# Design review: a nanobody against an L7Ae-family ribosomal protein

The target is an L7Ae/L30e/S12e/Gadd45 family ribosomal protein from Bacillota.

Target sequence: MVNKIYSMIGIANRAGYLKVGETACVNAIKKNKAKIVLIADDASFNTKKKFVNMCNSKNIAFKIFGKKDEIGYSIGKSSISILAVCNNEFLNGFLKLFDGVSPENN

Starting nanobody: QVQLQESGGGLVQAGGSLRLSCAASGSNFPFYPVGWYRQAPGKEREFVATIVFTGRTNYADSVKGRFTISRDNAKNTVYLQMNSLKPEDTAVYYCAVNSLYLPGDRGGPDYWGQGTQVTVSS

Co-folded model of the target and the binder:
């Protein structure tokens, strides 16, 4: 299941539907392009605070998930703390995968 | 991963007050929406109140004006102050976290506490 999430990140990136890194994600959120923001578990407290505040203010979905190095690896980069998914079909795909990693669903 | 433990339940007469606490573990707890839910015998679990990271709150109509949700992120704790209690408030109260934030409260909680009994006598 976790491998499927990282794989979908890679697919969304190749399809041109990811904004990667702080500056690009801020812009995607401000322009209402971001459908869901993915925040690494090991992102800094300040990064989490910033993006959680922005998502709450703009009523945009977010998930704190994964590790910076694994997220980066899935898109050919070394370390990525923050992504914005900017496509509704990919949003629905991610929601389905996250539902499957709930602690109530082994 | 989040572990939740409720406390503060008990027996109280109608018109009285109780304060429930939800102590949480996990470094990401402050960022998640936290809610209180309740389940009376023979009924489905129902929404009571939520609070998000920014402090914005939402309440079920049946408790507005009587219950107040708040949080202390330094203590990793969320509270439910329950005033003007009525016999229909009798239930097991659960603290719950939704680690996936969705606009419009479309998602359900994915971490639940064990629950604490509140009994309001007439």

The structures and binding effects described here were all computed, not measured. Numbering runs sequentially along each chain shown, not by an antibody scheme.

## 1. F to R at position 53, G to P at position 108

In CDR2, the binder's F53 lay against K49, V52 and N53 of the target. G108, in CDR3, made no steady target contact.

What this pair of changes produces, where the target is concerned, is predicted to be tighter binding, by a plain margin. Both changes were carried forward. R53 stayed against target K49 and V52 and gained a hydrogen bond to target N53, though its charge sits close to the like charge of K49. Nearby, the binder's V52 now met target N56, and the R56 side chain hydrogen-bonded to the backbone of N56. The new polar contacts probably outweigh the charge clash. P108 still touched nothing steadily, so its share is unknown.

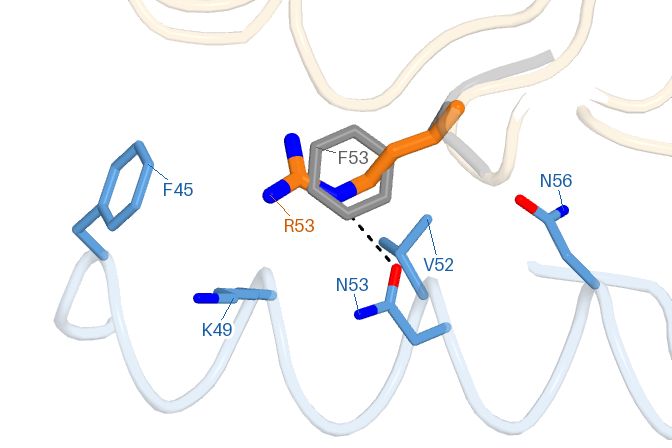
Close-up of F to R at position 53, with the old side chain gray, the new one orange and target residues F45, K49, V52, N53 and N56 blue. Only one of the repeated predictions is pictured each time, with dashes for its possible hydrogen bonds; the text goes by what most predictions agree on, which may be fewer bonds.

## 2. F to T at position 31, P to R at position 103

The binder's F31, in CDR1, sat among F45, K48, K49, V52 and I64 of the target. Its P103, in CDR3, rested against target N59 and A61.

The mutant was built from the best design so far. Toward the target, it is predicted to be much the weaker binder, so neither change was kept. The model could not place it reliably, so its new contacts cannot be read. One likely factor is that threonine is too small to fill the space a phenylalanine ring occupied, but the arginine at 103 may share the blame.

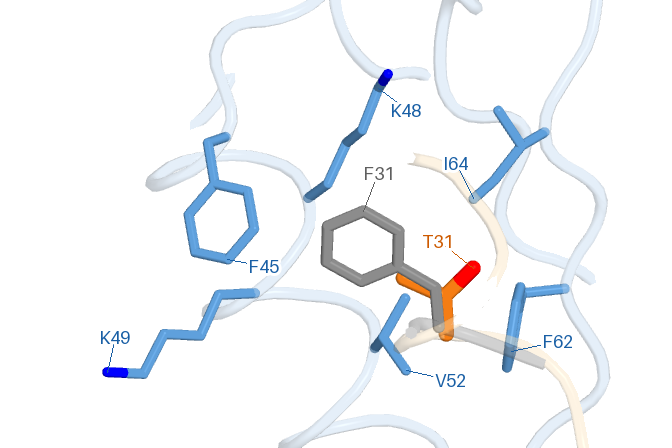
Close-up of F to T at position 31, laid onto the earlier design's pose, with target residues F45, K48, K49, V52, F62 and I64.

## 3. F to W at 31, Y to V at 32, L to V at 102, G to Q at 104

F31 held the same five-residue site. Its neighbor Y32 leaned on target I64. In CDR3, L102 lay against target L95, and G104 only grazed N59.

Compared with the best design so far, this mutant is predicted to reduce affinity for the target by a large margin. The best design stayed as it was. No trustworthy docking emerged, so the four effects cannot be separated. Tryptophan's extra bulk at 31 is a plausible problem, while valine at 32 and 102 offers less surface than the residues it replaced.

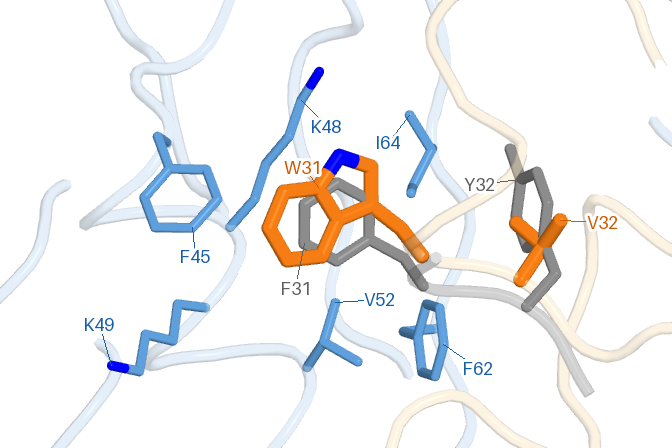
Close-up of F to W at position 31 and Y to V at position 32, with target residues F45, K48, K49, V52, F62 and I64.

## 4. F to M at 31, Y to S at 32, R to K at 56, S to F at 99

Here F31 and Y32 changed again, along with two polar contacts: the R56 side chain's hydrogen bond to the backbone of target N56, and the hydrogen bond from S99 in CDR3 to target K63.

Once this mutant is considered, binding to the target is expected to decrease sharply relative to the best design so far, which was retained. The computed pose was too uncertain to show what the new residues touch. Serine at 32 is much smaller than tyrosine and probably gives up the contact with I64, but any of the four changes could be responsible.

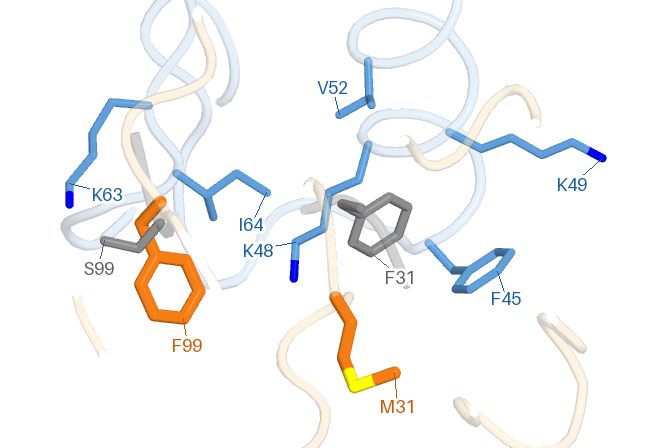
Close-up of F to M at position 31 and S to F at position 99, laid onto the earlier design's pose, with target residues F45, K48, K49, V52, K63 and I64.

## 5. T to N at position 54, S to L at position 99

T54, in CDR2, lay against target N53 and N56. S99 held its hydrogen bond to target K63.

Adding these two changes to the binder should, by prediction, make binding weaker, and they were dropped. N54 made only slight contact with target N56 and S57, and L99 skimmed F62, K63 and I64. The likely cost is a polar bond to K63 given up with little in return, although the pair was not separated.

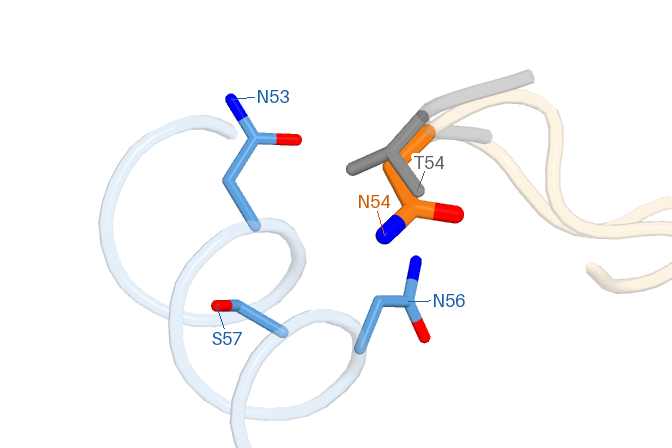
Close-up of T to N at position 54, with target residues N53, N56 and S57.

## 6. R to E at position 56, Y to R at position 111

R56 used its side chain to hydrogen-bond to the backbone of target N56. Y111, late in CDR3, rested against the target's P103.

What these changes produce, where the target is concerned, is predicted to be weaker binding, and the best design so far stood. Neither new residue kept a steady contact. At 111, a charged, flexible arginine probably suits a proline less well than a tyrosine ring does. The loss at 56 may matter just as much.

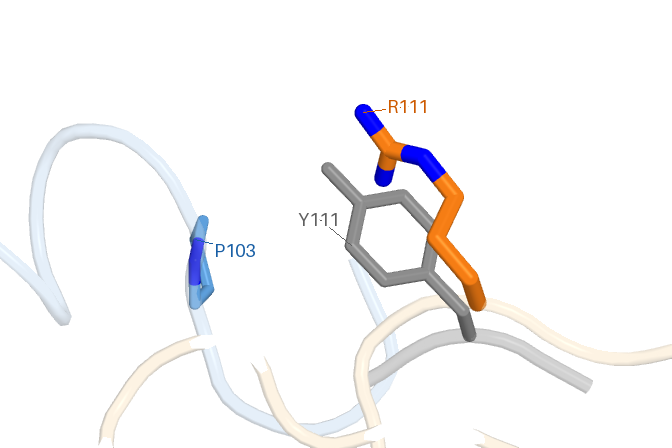
Close-up of Y to R at position 111, with target residue P103.

## 7. N to D at 28, F to M at 31, T to Q at 54, N to S at 98

N28, in CDR1, hydrogen-bonded to target D41 and K48 and touched I64. F31 filled its site among F45, K48, K49, V52 and I64, and T54 lay against N53 and N56. N98, in CDR3, had no steady contact.

The mutant was built from the best design so far. Toward the target, it is predicted to be the stronger binder, by a plain margin, and all four changes were carried forward. D28 formed a salt bridge with target K48, despite sitting near the like-charged D41, and stayed against I64. M31 kept all five of its predecessor's neighbors. Q54 made a backbone hydrogen bond to target N56 and lay against N56 and S57, while the binder's Y101 also reached N56. The new charge pairing with K48 is a likely contributor, but the gain belongs to the group. S98 still touched nothing steadily.

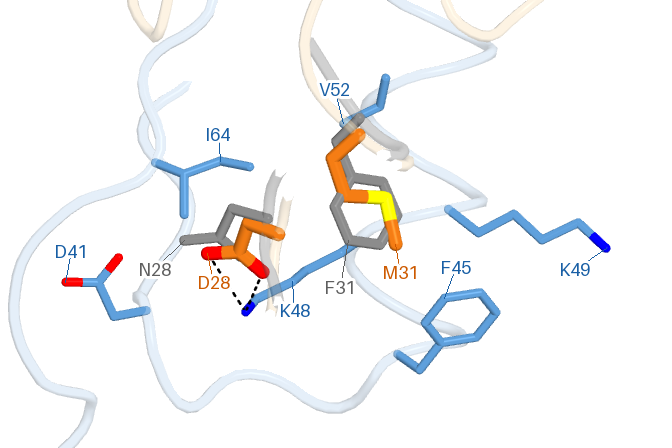
Close-up of N to D at position 28 and F to M at position 31, with target residues D41, F45, K48, K49, V52 and I64.

## 8. V to A at position 34, S to L at position 99

V34, in CDR1, made no steady target contact. S99 again supplied the hydrogen bond to target K63.

Compared with the best design so far, this mutant is predicted to reduce affinity for the target, and it was set aside. A34 remained out of contact, and L99 brushed K63, I64 and N106. Y101 no longer met target N56, and G104 lost a backbone hydrogen bond to N59. A likely reason is that nothing substantial replaced the lost bonds.

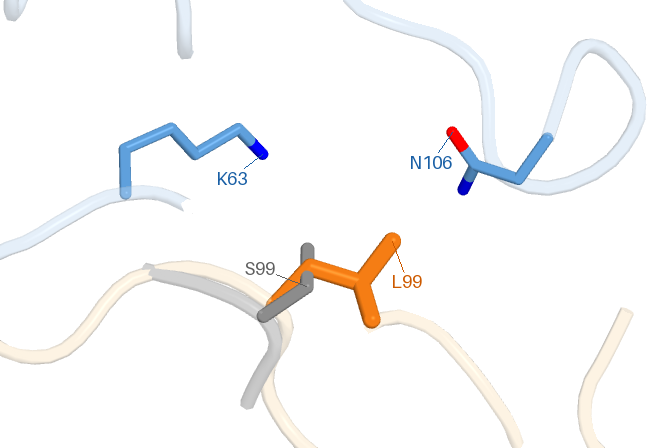
Close-up of S to L at position 99, with target residues K63 and N106.

## 9. V to Q at position 52, S to G at position 99

The binder's V52, in CDR2, lay against target N56, and S99 bonded to K63.

Once this mutant is considered, binding to the target is expected to decrease greatly relative to the best design so far, which remained in place. Its docking could not be modelled with confidence. Glycine has no side chain with which to replace serine's hydrogen bond, a probable loss, but the longer, polar glutamine at 52 may also have done harm.

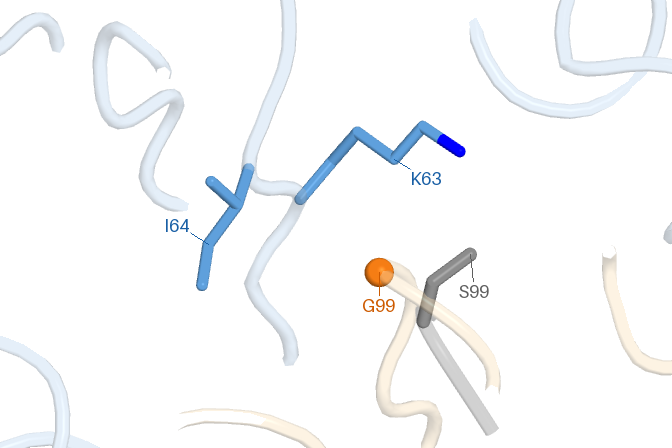
Close-up of S to G at position 99, with target residues K63 and I64.

## 10. D to E at 28, V to F at 52, Q to S at 54, Y to T at 101

D28 carried the salt bridge to target K48. V52 and Q54 both met target N56. In CDR3, Y101 lay against N56, I60 and F62, hydrogen-bonded to N59, and paired backbone to backbone with F62.

Adding these changes to the binder should, by prediction, make binding far weaker, and none was kept. The pose shifted. E28 preserved the salt bridge, but F52 and S54 had no steady contact. T101 kept only its backbone pairing and packing with F62. S99 gained a backbone pairing with target I64, while M31 lost V52 and I64. Threonine probably cannot replace the reach of tyrosine's ring, though the shift blurs any single cause.

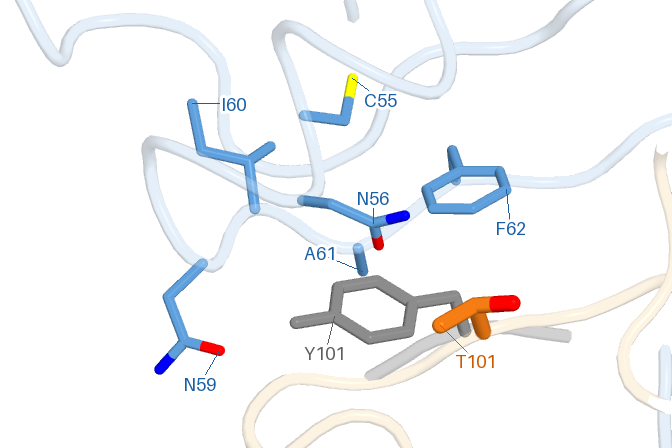
Close-up of Y to T at position 101, with target residues C55, N56, N59, I60, A61 and F62.

## 11. Y to S at 32, R to F at 53, Q to G at 54, L to F at 102

Y32 touched target I64, and R53 lay along K49 and V52. Q54 met N56 and S57, and L102 rested on L95.

What this set produces, where the target is concerned, is predicted to be much weaker binding. The best design so far was unchanged. No dependable pose was found. Phenylalanine at 53 was present in the starting design, so it is unlikely to be ruinous alone. The loss of side-chain bulk at 32 and 54 is a likelier factor, but remains unproven.

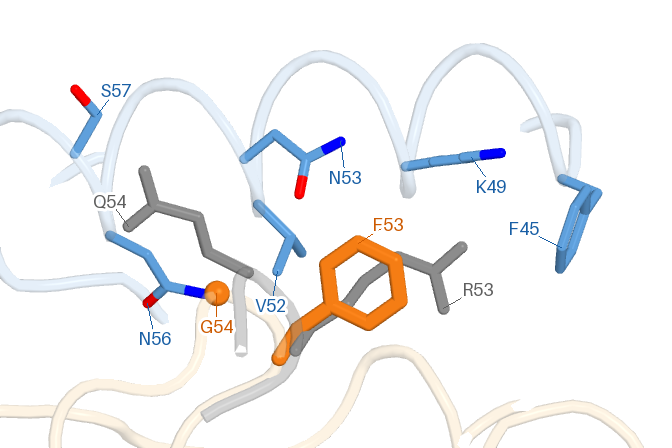
Close-up of R to F at position 53 and Q to G at position 54, with target residues F45, K49, V52, N53, N56 and S57.

## 12. M to W at 31, R to P at 53, S to G at 99, L to M at 102

M31 occupied the site formed by F45, K48, K49, V52 and I64. R53 lay against K49 and V52, S99 bonded to K63, and L102 touched L95.

The mutant was built from the best design so far. Toward the target, it is predicted to be by far the weaker binder, and it was not adopted. The model left its placement unresolved. Tryptophan is much bulkier than methionine and may not fit the same site, but three other contacts were altered with it.

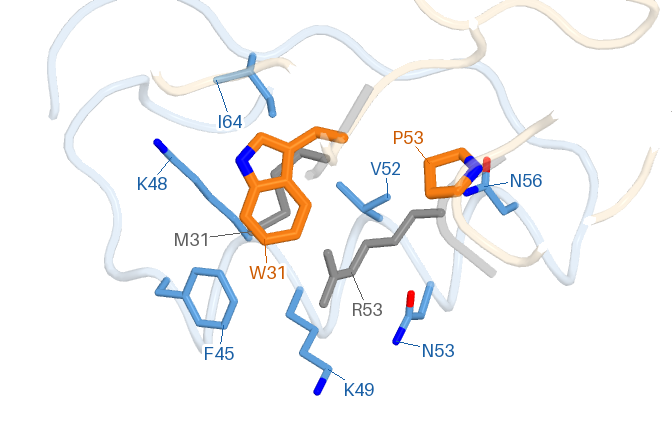
Close-up of M to W at position 31 and R to P at position 53, with target residues F45, K48, K49, V52, N53, N56 and I64.

## 13. D to L at 28, R to E at 53, R to Y at 56, Y to S at 101

These changes covered the salt bridge from D28 to target K48, R53's contacts with K49 and V52, R56's bond to the backbone of N56, and Y101's cluster of contacts around N56, N59, I60 and F62.

Compared with the best design so far, this mutant is predicted to reduce affinity for the target severely, and it was discarded. Its contacts could not be assigned reliably. Leucine cannot form the salt bridge to K48, and serine lacks tyrosine's ring, so losses at both ends of the interface are likely.

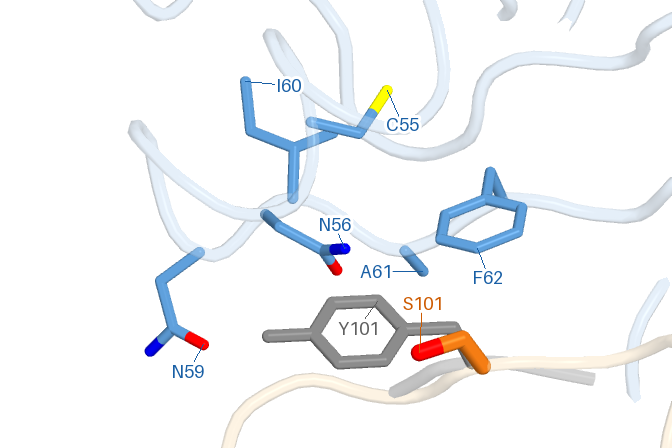
Close-up of Y to S at position 101, with target residues C55, N56, N59, I60, A61 and F62.

## 14. D to N at 28, M to F at 31, Y to D at 32, Q to G at 54

D28 paired with target K48, M31 filled its five-residue site, Y32 met I64, and Q54 engaged N56 and S57.

Once this mutant is considered, binding to the target is expected to fall far below that of the best design so far, which was kept. The pose moved. N28 touched F45 and made a backbone hydrogen bond to K48, F31 reached only I64, and D32 and G54 had no steady contact. P30 met K48 and S99 paired with the backbone of I64, but R53 lost V52 and Y101 lost N56. Replacing a tyrosine ring with a small charged group at 32 probably hurt, though the contacts do not isolate it.

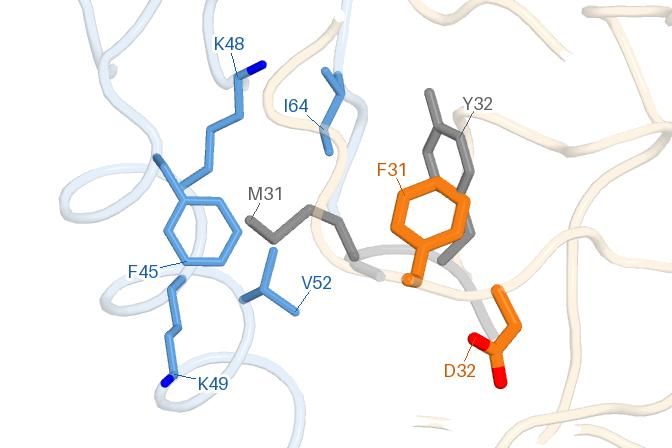
Close-up of M to F at position 31 and Y to D at position 32, with target residues F45, K48, K49, V52 and I64.

## 15. S to T at position 99, L to Q at position 100

S99 bonded to target K63. Beside it, L100 lay against K63, L95 and F98.

Adding these changes to the binder should, by prediction, make binding much weaker, and both were rejected. The new contacts are unknown because no pose was convincing. Glutamine's polar end is probably a poor match for the greasy L95 and F98.

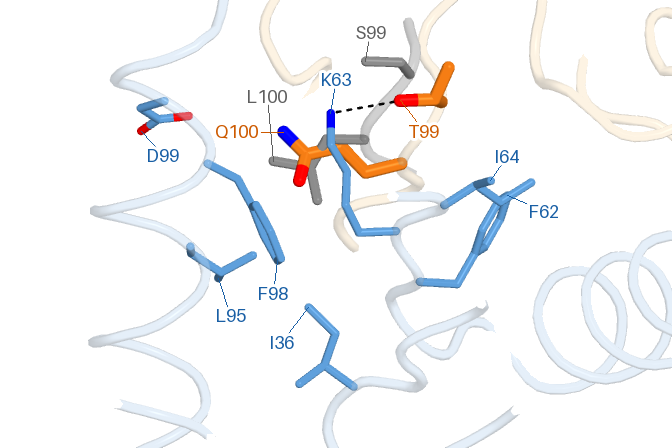
Close-up of S to T at position 99 and L to Q at position 100, with target residues I36, F62, K63, I64, L95, F98 and D99.

## 16. D to S at position 28, L to Q at position 100

D28 supplied the salt bridge to target K48, and L100 again faced K63, L95 and F98.

What this pair produces, where the target is concerned, is predicted to be far weaker binding, leaving the best design so far in place. Again the pose was unreliable. Glutamine at 100 is common to this mutant and the previous one, which strengthens the suspicion against it. Serine's loss of charge at 28 may add to the damage.

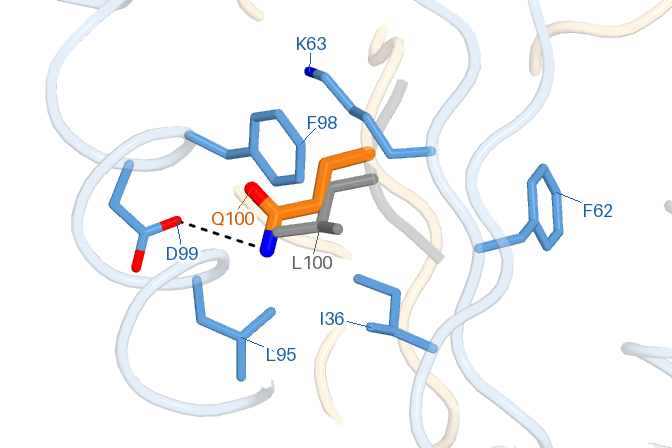
Close-up of L to Q at position 100, with target residues I36, F62, K63, L95, F98 and D99.

## 17. R to W at 53, S to E at 99, Y to L at 101, D to S at 105

R53 met K49 and V52, S99 bonded to K63, and Y101 held its contacts with N56, N59, I60 and F62. D105, in CDR3, only skimmed target N59.

The mutant was built from the best design so far. Toward the target, it is predicted to be much the weaker binder, and nothing was carried forward. The model gave no firm placement. Leucine lacks the hydroxyl and ring of tyrosine, a likely loss at 101. Charge alone does not explain the result, since glutamate at 99 could in principle attract K63.

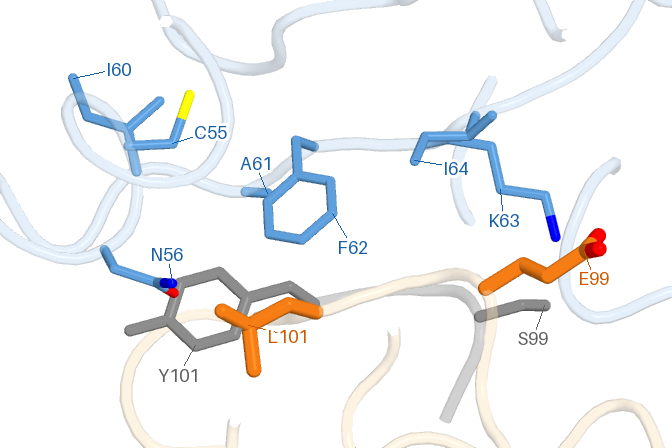
Close-up of S to E at position 99 and Y to L at position 101, with target residues C55, N56, I60, A61, F62, K63 and I64.

## 18. S to L at position 99, D to G at position 105

S99 held the hydrogen bond to target K63, and D105 had its faint contact with N59.

Compared with the best design so far, this mutant is predicted to enhance affinity for the target by a large margin, and both changes were carried forward. L99 paired backbone to backbone with target I64, P33 now met F62, and R56 reached N59. In exchange, M31 lost I64, Y101 lost N56, and G104 lost its backbone bond to N59. G105 made no steady contact. Leucine at 99 had appeared in two weaker mutants without this glycine, so the glycine, perhaps by freeing the loop, or the combination seems to matter.

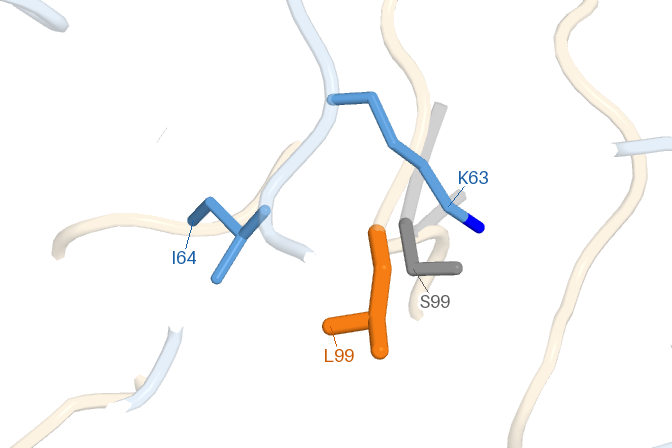
Close-up of S to L at position 99, with target residues K63 and I64.

## The overall best

The last mutant is the overall best, with predicted binding far stronger than the starting design's.

Final nanobody: QVQLQESGGGLVQAGGSLRLSCAASGSDFPMYPVGWYRQAPGKEREFVATIVRQGRTNYADSVKGRFTISRDNAKNTVYLQMNSLKPEDTAVYYCAVSLLYLPGGRGPPDYWGQGTQVTVSS

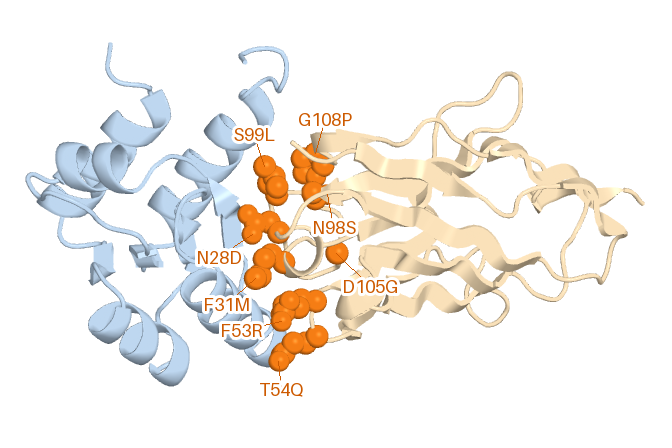
The whole final complex, with the target pale blue, the binder pale orange and the side chains that differ from the start shown as orange spheres.

## What this target wants from a binder

The predictions favor a binder that combines greasy contacts with well-placed polar ones. In CDR1, position 31 wants a medium-sized hydrophobic side chain for the site around F45, K48, K49 and V52. Methionine and phenylalanine both appeared in well-modelled designs, while threonine and tryptophan appeared only in much weaker mutants. Tyrosine at 32 is best kept, and an acid at 28 can pair with K48, though keeping that pair did not rescue a mutant altered elsewhere.

In CDR2, the predictions favor arginine at 53, glutamine at 54 and arginine at 56, which together engage the asparagines N53, N56 and N59. Valine at 52 also looks worth keeping.

In CDR3, leucine at 100 should stay hydrophobic to meet L95 and F98. Leucine at 102 and tyrosine at 101 also look important, since every mutant that replaced either was much weaker, always alongside other changes. Position 99 depends on context: leucine was favored only together with glycine at 105.

What to avoid is a polar side chain facing L95 and F98, the loss of the ring at 101, and excess bulk at 31. Most changes were tested in groups, so these are leads, and single changes to the final design would sort them out best.